# Substitutions in a nanobody against YcgN

The target is the UPF0260 protein YcgN from Gammaproteobacteria.

Target sequence: MADTLMSDTPFWQRKTLDEMTDAEWESLCDGCGQCCLHKLMDEDTDEIYFTNVACRQLNIKTCQCRHYERRFEFEPDCIKLTRENLPDFEWLPMTCAYRLLAEGKPLPTWHPLLTGSKAAMHGERISVRHIAVKESEVRDWQDHILNKPSWAE

Starting nanobody, numbered sequentially along the chain: QVQLAESGGGLVQAGGSLRLSCAASGRTNRLAAMGWFRQAPGKERDFVAGINFLSRSIYYADSVKGRFTITRDNYKNTLYLQMDSLKPEDTAVYYCKGTRFRTPYSDGYDVWGQGTLVTVSS

Predicted structure:
Amino acid sequence: MADTLMSDTPFWQRKTLDEMTDAEWESLCDGCGQCCLHKLMDEDTDEIYFTNVACRQLNIKTCQCRHYERRFEFEPDCIKLTRENLPDFEWLPMTCAYRLLAEGKPLPTWHPLLTGSKAAMHGERISVRHIAVKESEVRDWQDHILNKPSWAE
Amino acid sequence: QVQLAESGGGLVQAGGSLRLSCAASGRTNRLAAMGWFRQAPGKERDFVAGINFLSRSIYYADSVKGRFTITRDNYKNTLYLQMDSLKPEDTAVYYCKGTRFRTPYSDGYDVWGQGTLVTVSS
């Protein structure tokens, strides 16, 4: 019964973020959809506001992007997290795996890498599934400004 | 209220280099992103490279990755495209594009420059 603990250790526990393959890096995303909610800029102060309005490319039910590989072409303000720009994203949700691992913290117990699906993540109300509205449903953007980020209390 | 002006196009021999500039003026703090697109004769306008200003993410089309470098000078509000190892298939009109942030009262939208011609001879 040889114990192969090194081969059984999940990549996110044995690798730094810089050591991960692109596939491993992409798999860290829990699919919450929080980064795909539109931000607005105040005309007078240049202050950024968060909304519950989903990017046109987001499937709100699955919280997946319809055109992930070409997303910048459709949505120039789309965010792509990289190892290099991660420090610039202080506003990432407290549950975001990229933020947690950069801080040396464990993945949440509901994370898809631990549970095998996104079901627990949705059940914990982490995703935007239940709060997001489509751009086509928006009549007045001011009505969709959140008082605080959707993940905060 | 944002205007974009491209410069730096011209005729260059294959294997050569050019640097394109895009000067942004007006309310440039309203820009969420800027980028370069190109249109060859008889073809659709294709994405070349872009920068998201909020995330500082940089994107390149596969056809130019490793040969082209996009940068910006925040002080001058100018976007640059350094084009090295140019090929005849890079011949096109190159357009600068800016995308403004949405506001509570208006949608985000694109602003285009008039374009600058790059011709790469074989």
């Amino acid at each position: 019964m040889a114990d192969t603990l090194m081969s059984d250790t999940p990549f996110w526990q044995r690798k730094t973020l810089d050591e991960m393959t692109d596939a491993e890096w992409e798999s860290l995303c829990d699919g919450c959809g929080q980064c795909c909610l539109h931000k607005l800029m105040d005309e007078d102060t240049d202050e950024i506001y968060f909304t519950n309005v989903a990017c046109r490319q987001l499937n709100i039910k699955t919280c997946q992007c319809r055109h992930y590989e070409r997303r910048f072409e459709f949505e120039p303000d789309c965010i792509k997290l990289t190892r290099e720009n991660l420090p610039d994203f202080e506003w990432l949700p407290m549950t975001c795996a990229y933020r947690l691992l950069a801080e040396g913290k464990p993945l949440p117990t509901w994370h898809p890498l631990l549970t095998g699906s996104k079901a627990a993540m949705h059940g914990e109300r982490i995703s935007v599934r239940h709060i997001a509205v489509k751009e086509s449903e928006v009549r007045d953007w001011q009505d969709h400004i959140l008082n605080k980020p959707s993940w905060a209390e | 209220q944002v205007q974009l002006a491209e410069s730096g196009g011209g005729l260059v021999q294959a294997g050569g280099s050019l640097r394109l500039s895009c000067a942004a003026s007006g309310r440039t703090n309203r820009l969420a992103a800027m980028g370069w697109f190109r249109q060859a004769p008889g073809k659709e306008r294709d994405f070349v490279a872009g920068i998201n200003f909020l995330s500082r993410s940089i994107y390149y089309a596969d056809s130019v990755k490793g040969r082209f470098t996009i940068t910006r000078d925040n002080y001058k509000n100018t976007l640059y495209l350094q084009m090295d190892s140019l090929k005849p298939e890079d011949t096109a009109v190159y357009y600068c594009k800016g995308t403004r942030f949405r506001t509570p009262y208006s949608d985000g939208y694109d602003v285009w420059g008039q374009g600058t011609l790059v011709t790469v001879s074989s």

All structures and binding effects described here are computed, not measured.

## Step 1: Y to F at position 59 and F to M at position 101

The starting nanobody cannot be placed reliably on the target, so Y59 in CDR2 and F101 in CDR3 have no defined partners. What follows from removing the former's hydroxyl and making the latter a flexible chain?

Prediction: The pair is predicted to boost binding, and this design becomes the parent. F59 lies against target R71, F72 and K80, while M101 meets target K39. Nonpolar contact may help at either site, but neither substitution can be credited alone.

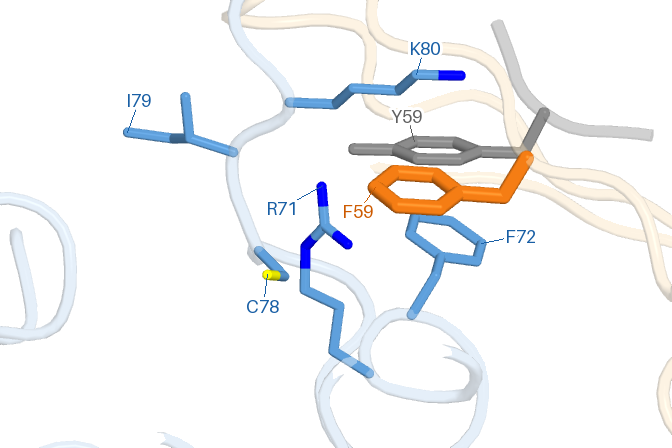
Y to F at position 59 beside target R71, F72 and K80, with the old side chain gray, the new one orange and target residues blue. These views use one predicted model apiece and draw its polar contacts as dashes; the text goes by what most predictions agree on, which may be fewer bonds.

## Step 2: F to I at position 59

Binder F59 rests on target R71, F72 and K80. How does a different hydrophobic side chain fare?

Prediction: Isoleucine is predicted to weaken binding sharply, so the parent stays. No reliable complex emerges. Branching close to the backbone may fit this site poorly.

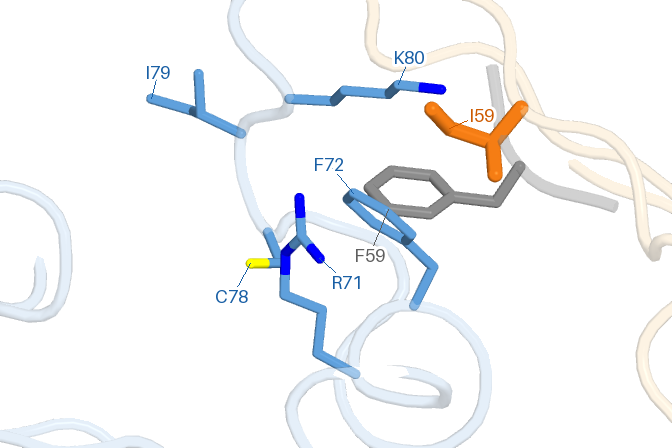
F to I at position 59, near target R71, F72 and K80.

## Step 3: N to H at position 52

In CDR2, N52 touches target D77 and hydrogen-bonds to the backbone of target P76 and D77. What does histidine do here?

Prediction: It is predicted to diminish binding greatly and is dropped. The placement becomes uncertain, perhaps because a ring cannot reproduce the small amide's close approach to the backbone.

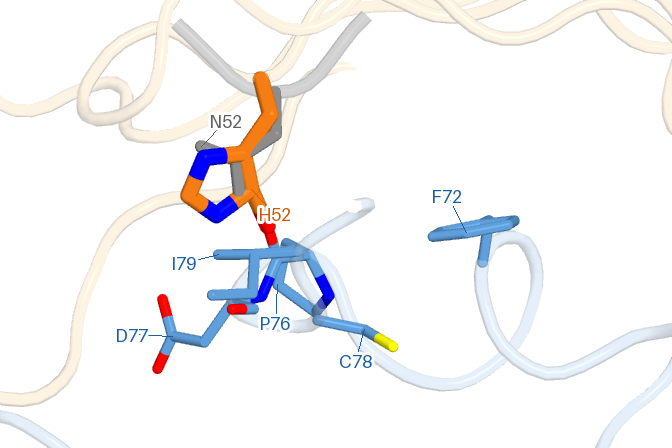
N to H at position 52, near target P76 and D77.

## Step 4: Y to H at position 105

Y105 in CDR3 leans on target Q142. What is the effect of a smaller, more polar ring?

Prediction: Predicted binding barely changes, and the parent is kept. H105 touches target E43 and Q142, hydrogen-bonding to the latter, and binder N52 gains a bond to the target's C78 backbone. Binder R30 loses its salt bridge to target E43, and binder L54 leaves target M41. The gains and losses may cancel.

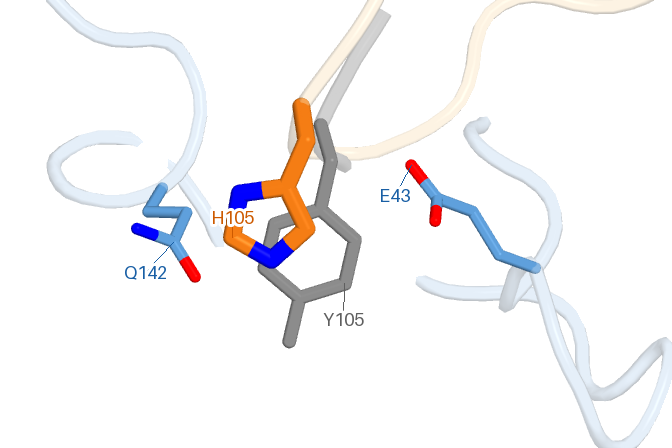
Y to H at position 105, with target E43 and Q142.

## Step 5: N to Y at position 52

Binder N52 bonds to the backbone of target P76 and D77. How does tyrosine compare?

Prediction: This substitution is predicted to weaken binding and is set aside. No dependable arrangement is found. As with histidine, the ring is probably too bulky.

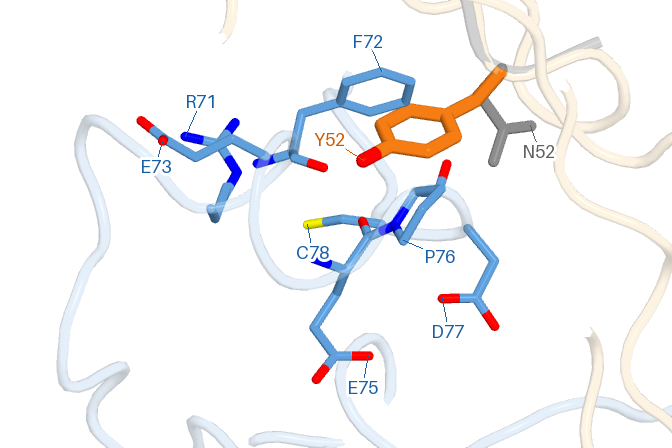
N to Y at position 52, laid onto the parent's pose near target P76 and D77.

## Step 6: R to Y at position 102 and Y to L at position 105

In CDR3, R102 contacts target L40 and W141, pairs backbones with target M41 and forms a salt bridge with target E135. Binder Y105 touches target Q142. What happens when both change?

Prediction: Together they are predicted to diminish binding severely, and neither is retained. The nanobody has no settled position. Losing arginine's charge and reach is a plausible cause, but leucine's share cannot be separated.

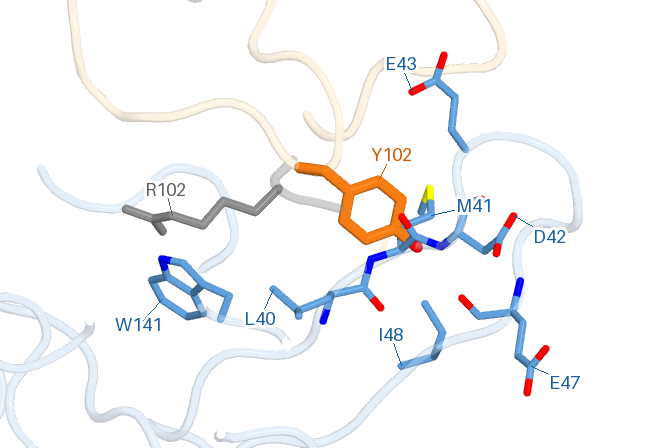
R to Y at position 102, laid onto the parent's pose near target L40, M41 and W141.

## Step 7: R to K at position 27

R27 in CDR1 only grazes target E43. What comes of exchanging one positive residue for another?

Prediction: Binding is predicted to stay about level, so the parent stands. K27 has no lasting partner, suggesting a peripheral position. The contact of binder F59 with target R71 and the salt bridge from binder R102 to target E135 also disappear, at little apparent cost.

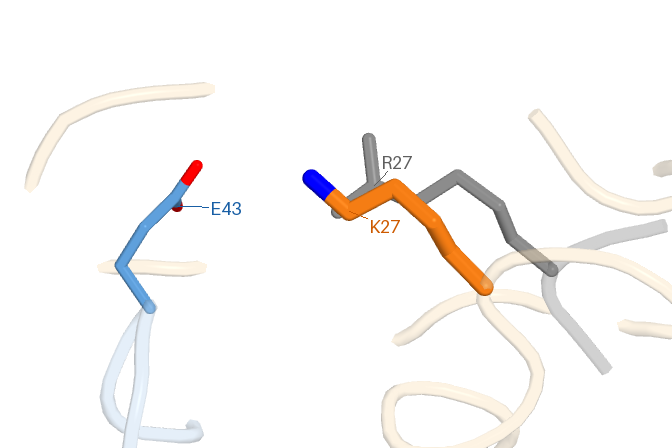
R to K at position 27, with target E43.

## Step 8: Y to N at position 105

Binder Y105 sets its ring against target Q142. How does a small amide perform?

Prediction: Asparagine leaves predicted binding much the same and is not adopted. N105 hydrogen-bonds to target Q142, as binder T103 now does to target E43. Binder R30 switches its salt bridge from target E43 to D46, while binder L54 and F59 lose target M41 and R71, respectively. A polar bond seems able to replace ring contact here.

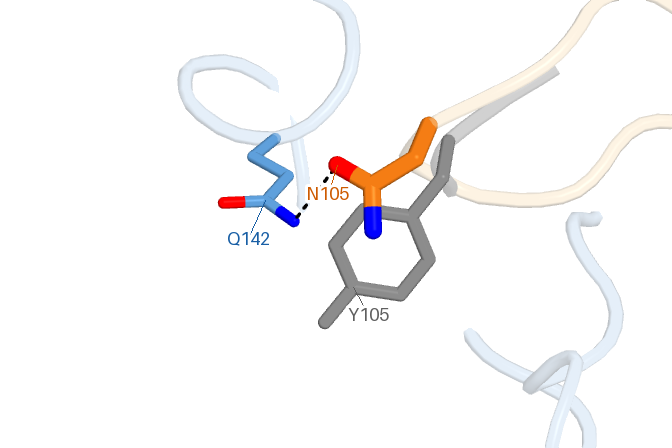
Y to N at position 105, with target Q142.

## Step 9: R to F at position 56

R56 in CDR2 forms a salt bridge with target D88. What does an aromatic replacement bring?

Prediction: Phenylalanine is predicted to diminish binding, leaving the parent in place. The complex becomes ill-defined, probably because a nonpolar ring cannot complement this acidic patch.

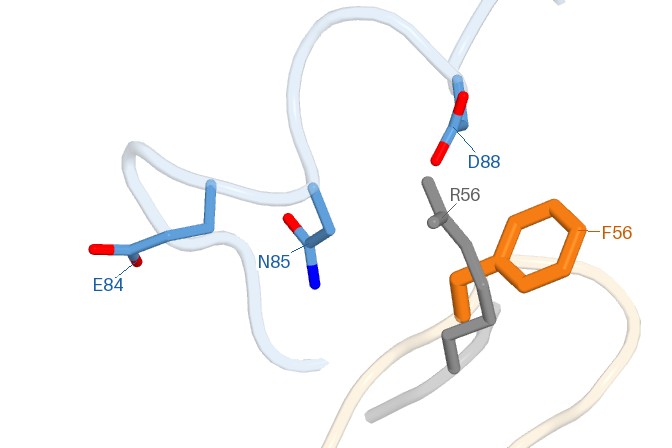
R to F at position 56, near target E84, N85 and D88.

## Step 10: A to S at position 32

A32 in CDR1 has no consistent contact with the target. What difference does a hydroxyl make?

Prediction: Serine is predicted to strengthen binding greatly, giving a new parent. S32 hydrogen-bonds to target D77. Binder N52 exchanges its packing and backbone bond with D77 for a bond to that side chain. Binder R56 gains contact with target N85 and a bond to the target's E84 backbone, though binder R30 loses its salt bridge to target E43. Supplying the carboxylate of D77 with small donors likely explains the gain.

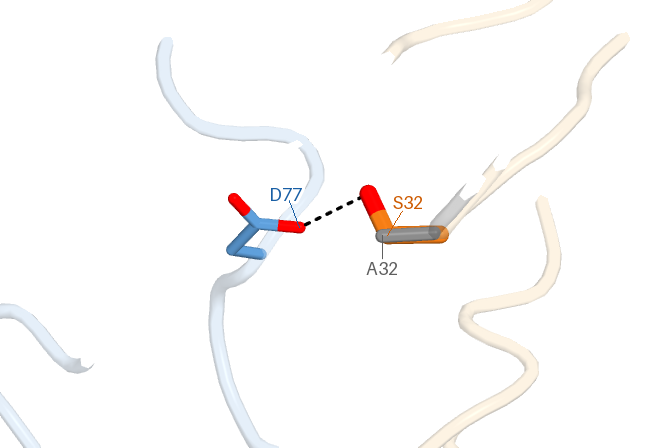
A to S at position 32, with target D77.

## Step 11: S to Y at position 55

S55 in CDR2 touches target F89, and its backbone hydrogen-bonds to target N85. What happens with a much larger side chain?

Prediction: Tyrosine is predicted to boost binding and is carried into the parent. Y55 keeps the backbone bond and spreads over target D77, I79 and F89, while binder L54 gains target I48. The ring appears to cover a partly hydrophobic surface that serine is too short to fill.

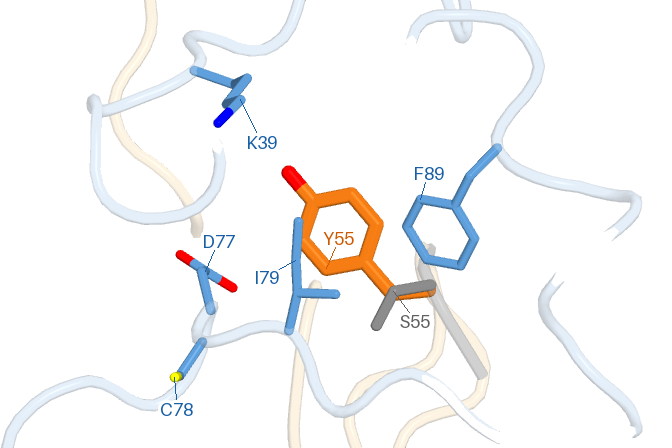
S to Y at position 55, with target D77, I79 and F89.

## Step 12: A to S at position 33

A33 in CDR1 sits against target F72 and P76. How is a hydroxyl received here?

Prediction: Little change in binding is predicted, and the parent keeps alanine. S33 only brushes the same residues. It is probably small enough to fit but gains nothing from these nonpolar neighbors.

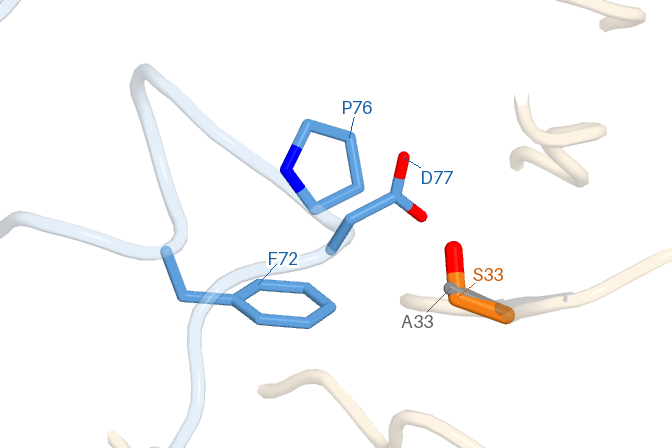
A to S at position 33, near target F72 and P76.

## Step 13: A to R at position 33

Binder A33 meets target F72 and P76, next to the acidic D77. What does a long, positive side chain do?

Prediction: Arginine is predicted to weaken binding markedly and is discarded. R33 touches target P76 and forms a salt bridge with target D77, and binder R100 bonds to the target's E43 backbone. However, binder S32 loses its bond to D77, binder N52 its bond to P76, and binder F47 its contact with target F72. The new salt bridge seems to displace more valuable interactions.

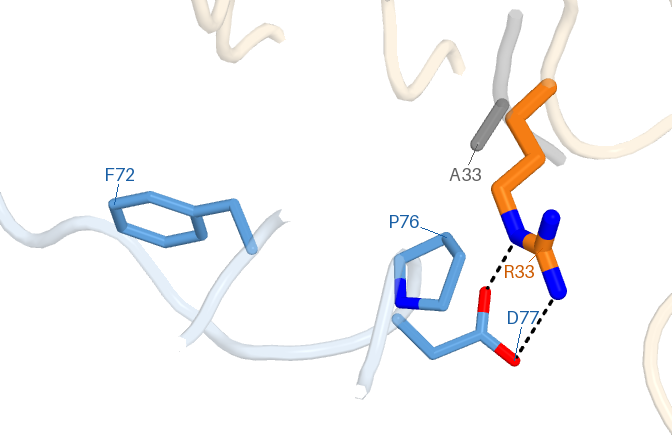
A to R at position 33, with target F72, P76 and D77.

## Step 14: F to S at position 59

In the current parent, F59 contacts target R71, F72, C78 and K80. What follows from shrinking it to serine?

Prediction: Predicted binding holds roughly steady, and F59 stays. S59 touches only target F72. Binder I58 gains a backbone bond to target K80 as binder S57 loses its own bond there, and binder F47 and Y55 lose target F72 and D77, respectively. The contacts do not explain this tolerance. Isoleucine's effect may reflect its shape, or the different parent it was tried in.

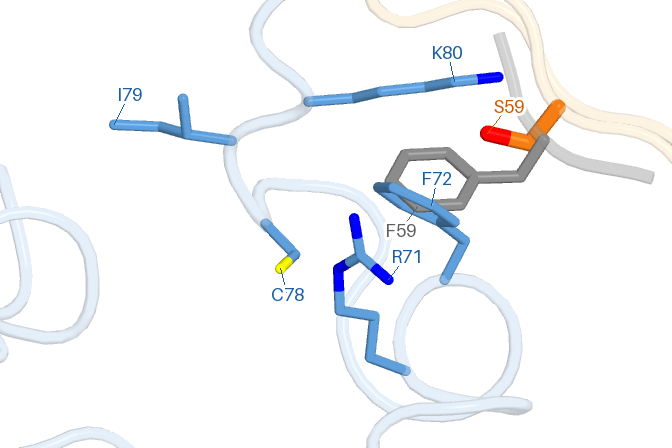
F to S at position 59, near target R71, F72 and K80.

## Step 15: S to R at position 57

S57 in CDR2 nestles against target K80 and hydrogen-bonds to its backbone. How does arginine fare?

Prediction: It is predicted to diminish binding steeply, so serine remains. No convincing complex forms. Crowding and a positive charge beside lysine could both contribute.

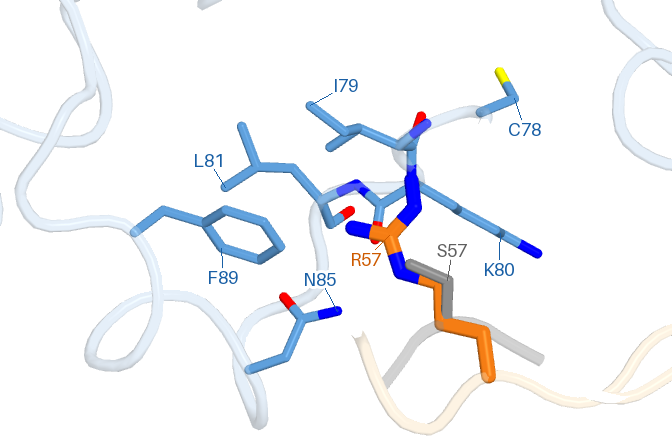
S to R at position 57, near target I79, K80 and L81.

## Step 16: Y to P at position 55 and P to I at position 104

Binder Y55 covers target D77, I79 and F89 and bonds through its backbone to target N85. In CDR3, P104 contacts target L40, Y49 and I145. What results from adding proline to one loop and removing it from another?

Prediction: The combination is predicted to weaken binding drastically and is not kept. The binding mode is unresolved. P55 lacks both the aromatic ring and a backbone NH, while I104 may loosen CDR3; either could be responsible.

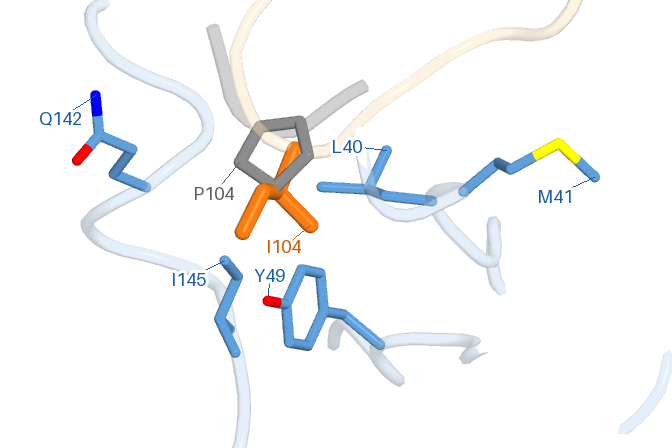
P to I at position 104, laid onto the parent's pose near target L40, Y49 and I145.

## Step 17: N to Y at position 52

With S32 and Y55 present, binder N52 hydrogen-bonds to target D77 and the target's P76 backbone. How does tyrosine behave in this setting?

Prediction: The substitution is predicted to diminish binding strongly, and the parent is unchanged. Again the nanobody cannot be placed with confidence, suggesting that this polar site has no room for a ring.

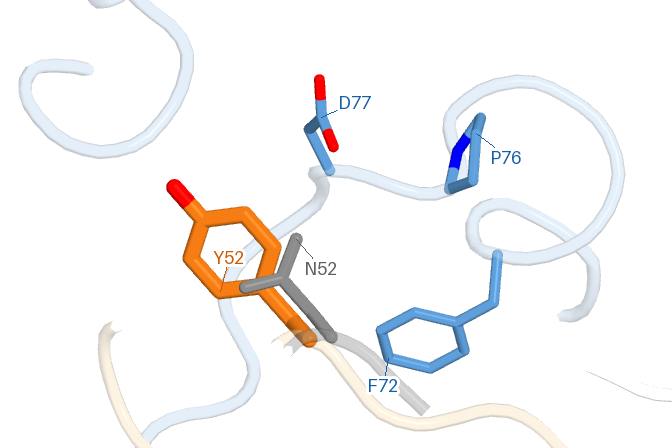
N to Y at position 52, near target F72, P76 and D77.

## The resulting design

The best design comes from step 11 and carries A to S at position 32, S to Y at position 55, Y to F at position 59 and F to M at position 101. It is predicted to bind far better than the start, with moderate confidence in the interface.

Final sequence: QVQLAESGGGLVQAGGSLRLSCAASGRTNRLSAMGWFRQAPGKERDFVAGINFLYRSIFYADSVKGRFTITRDNYKNTLYLQMDSLKPEDTAVYYCKGTRMRTPYSDGYDVWGQGTLVTVSS

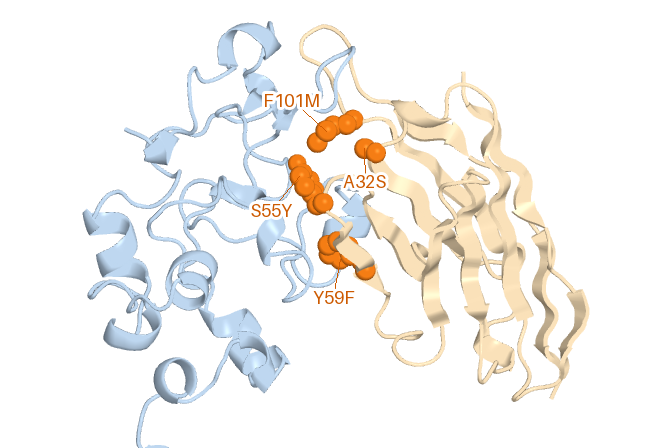
The whole final complex, with the target pale blue, the binder pale orange and side chains that differ from the start as orange spheres.

## What this target wants from a binder

The predictions favor small polar side chains along the target's P76 to K80 loop: binder S32 and N52 for D77, and binder S57 for the backbone of K80. They also favor a small residue at binder position 33, an aromatic Y55 over target I79 and F89, and a positive R56 opposite target D88.

In CDR3, M101, R102 and P104 cover the target's K39 to M41 strand and nearby W141, Y49 and I145, although their individual contributions are not isolated. Binder positions 27 and 105 tolerate the single substitutions tried, and position 59 accepts phenylalanine or serine.

The predictions argue against rings at binder position 52, arginine at 33 or 57, phenylalanine at 56, isoleucine at 59, and the paired substitutions tried at 102 and 105 or at 55 and 104. They favor additions that preserve the hydrogen bonds around target D77.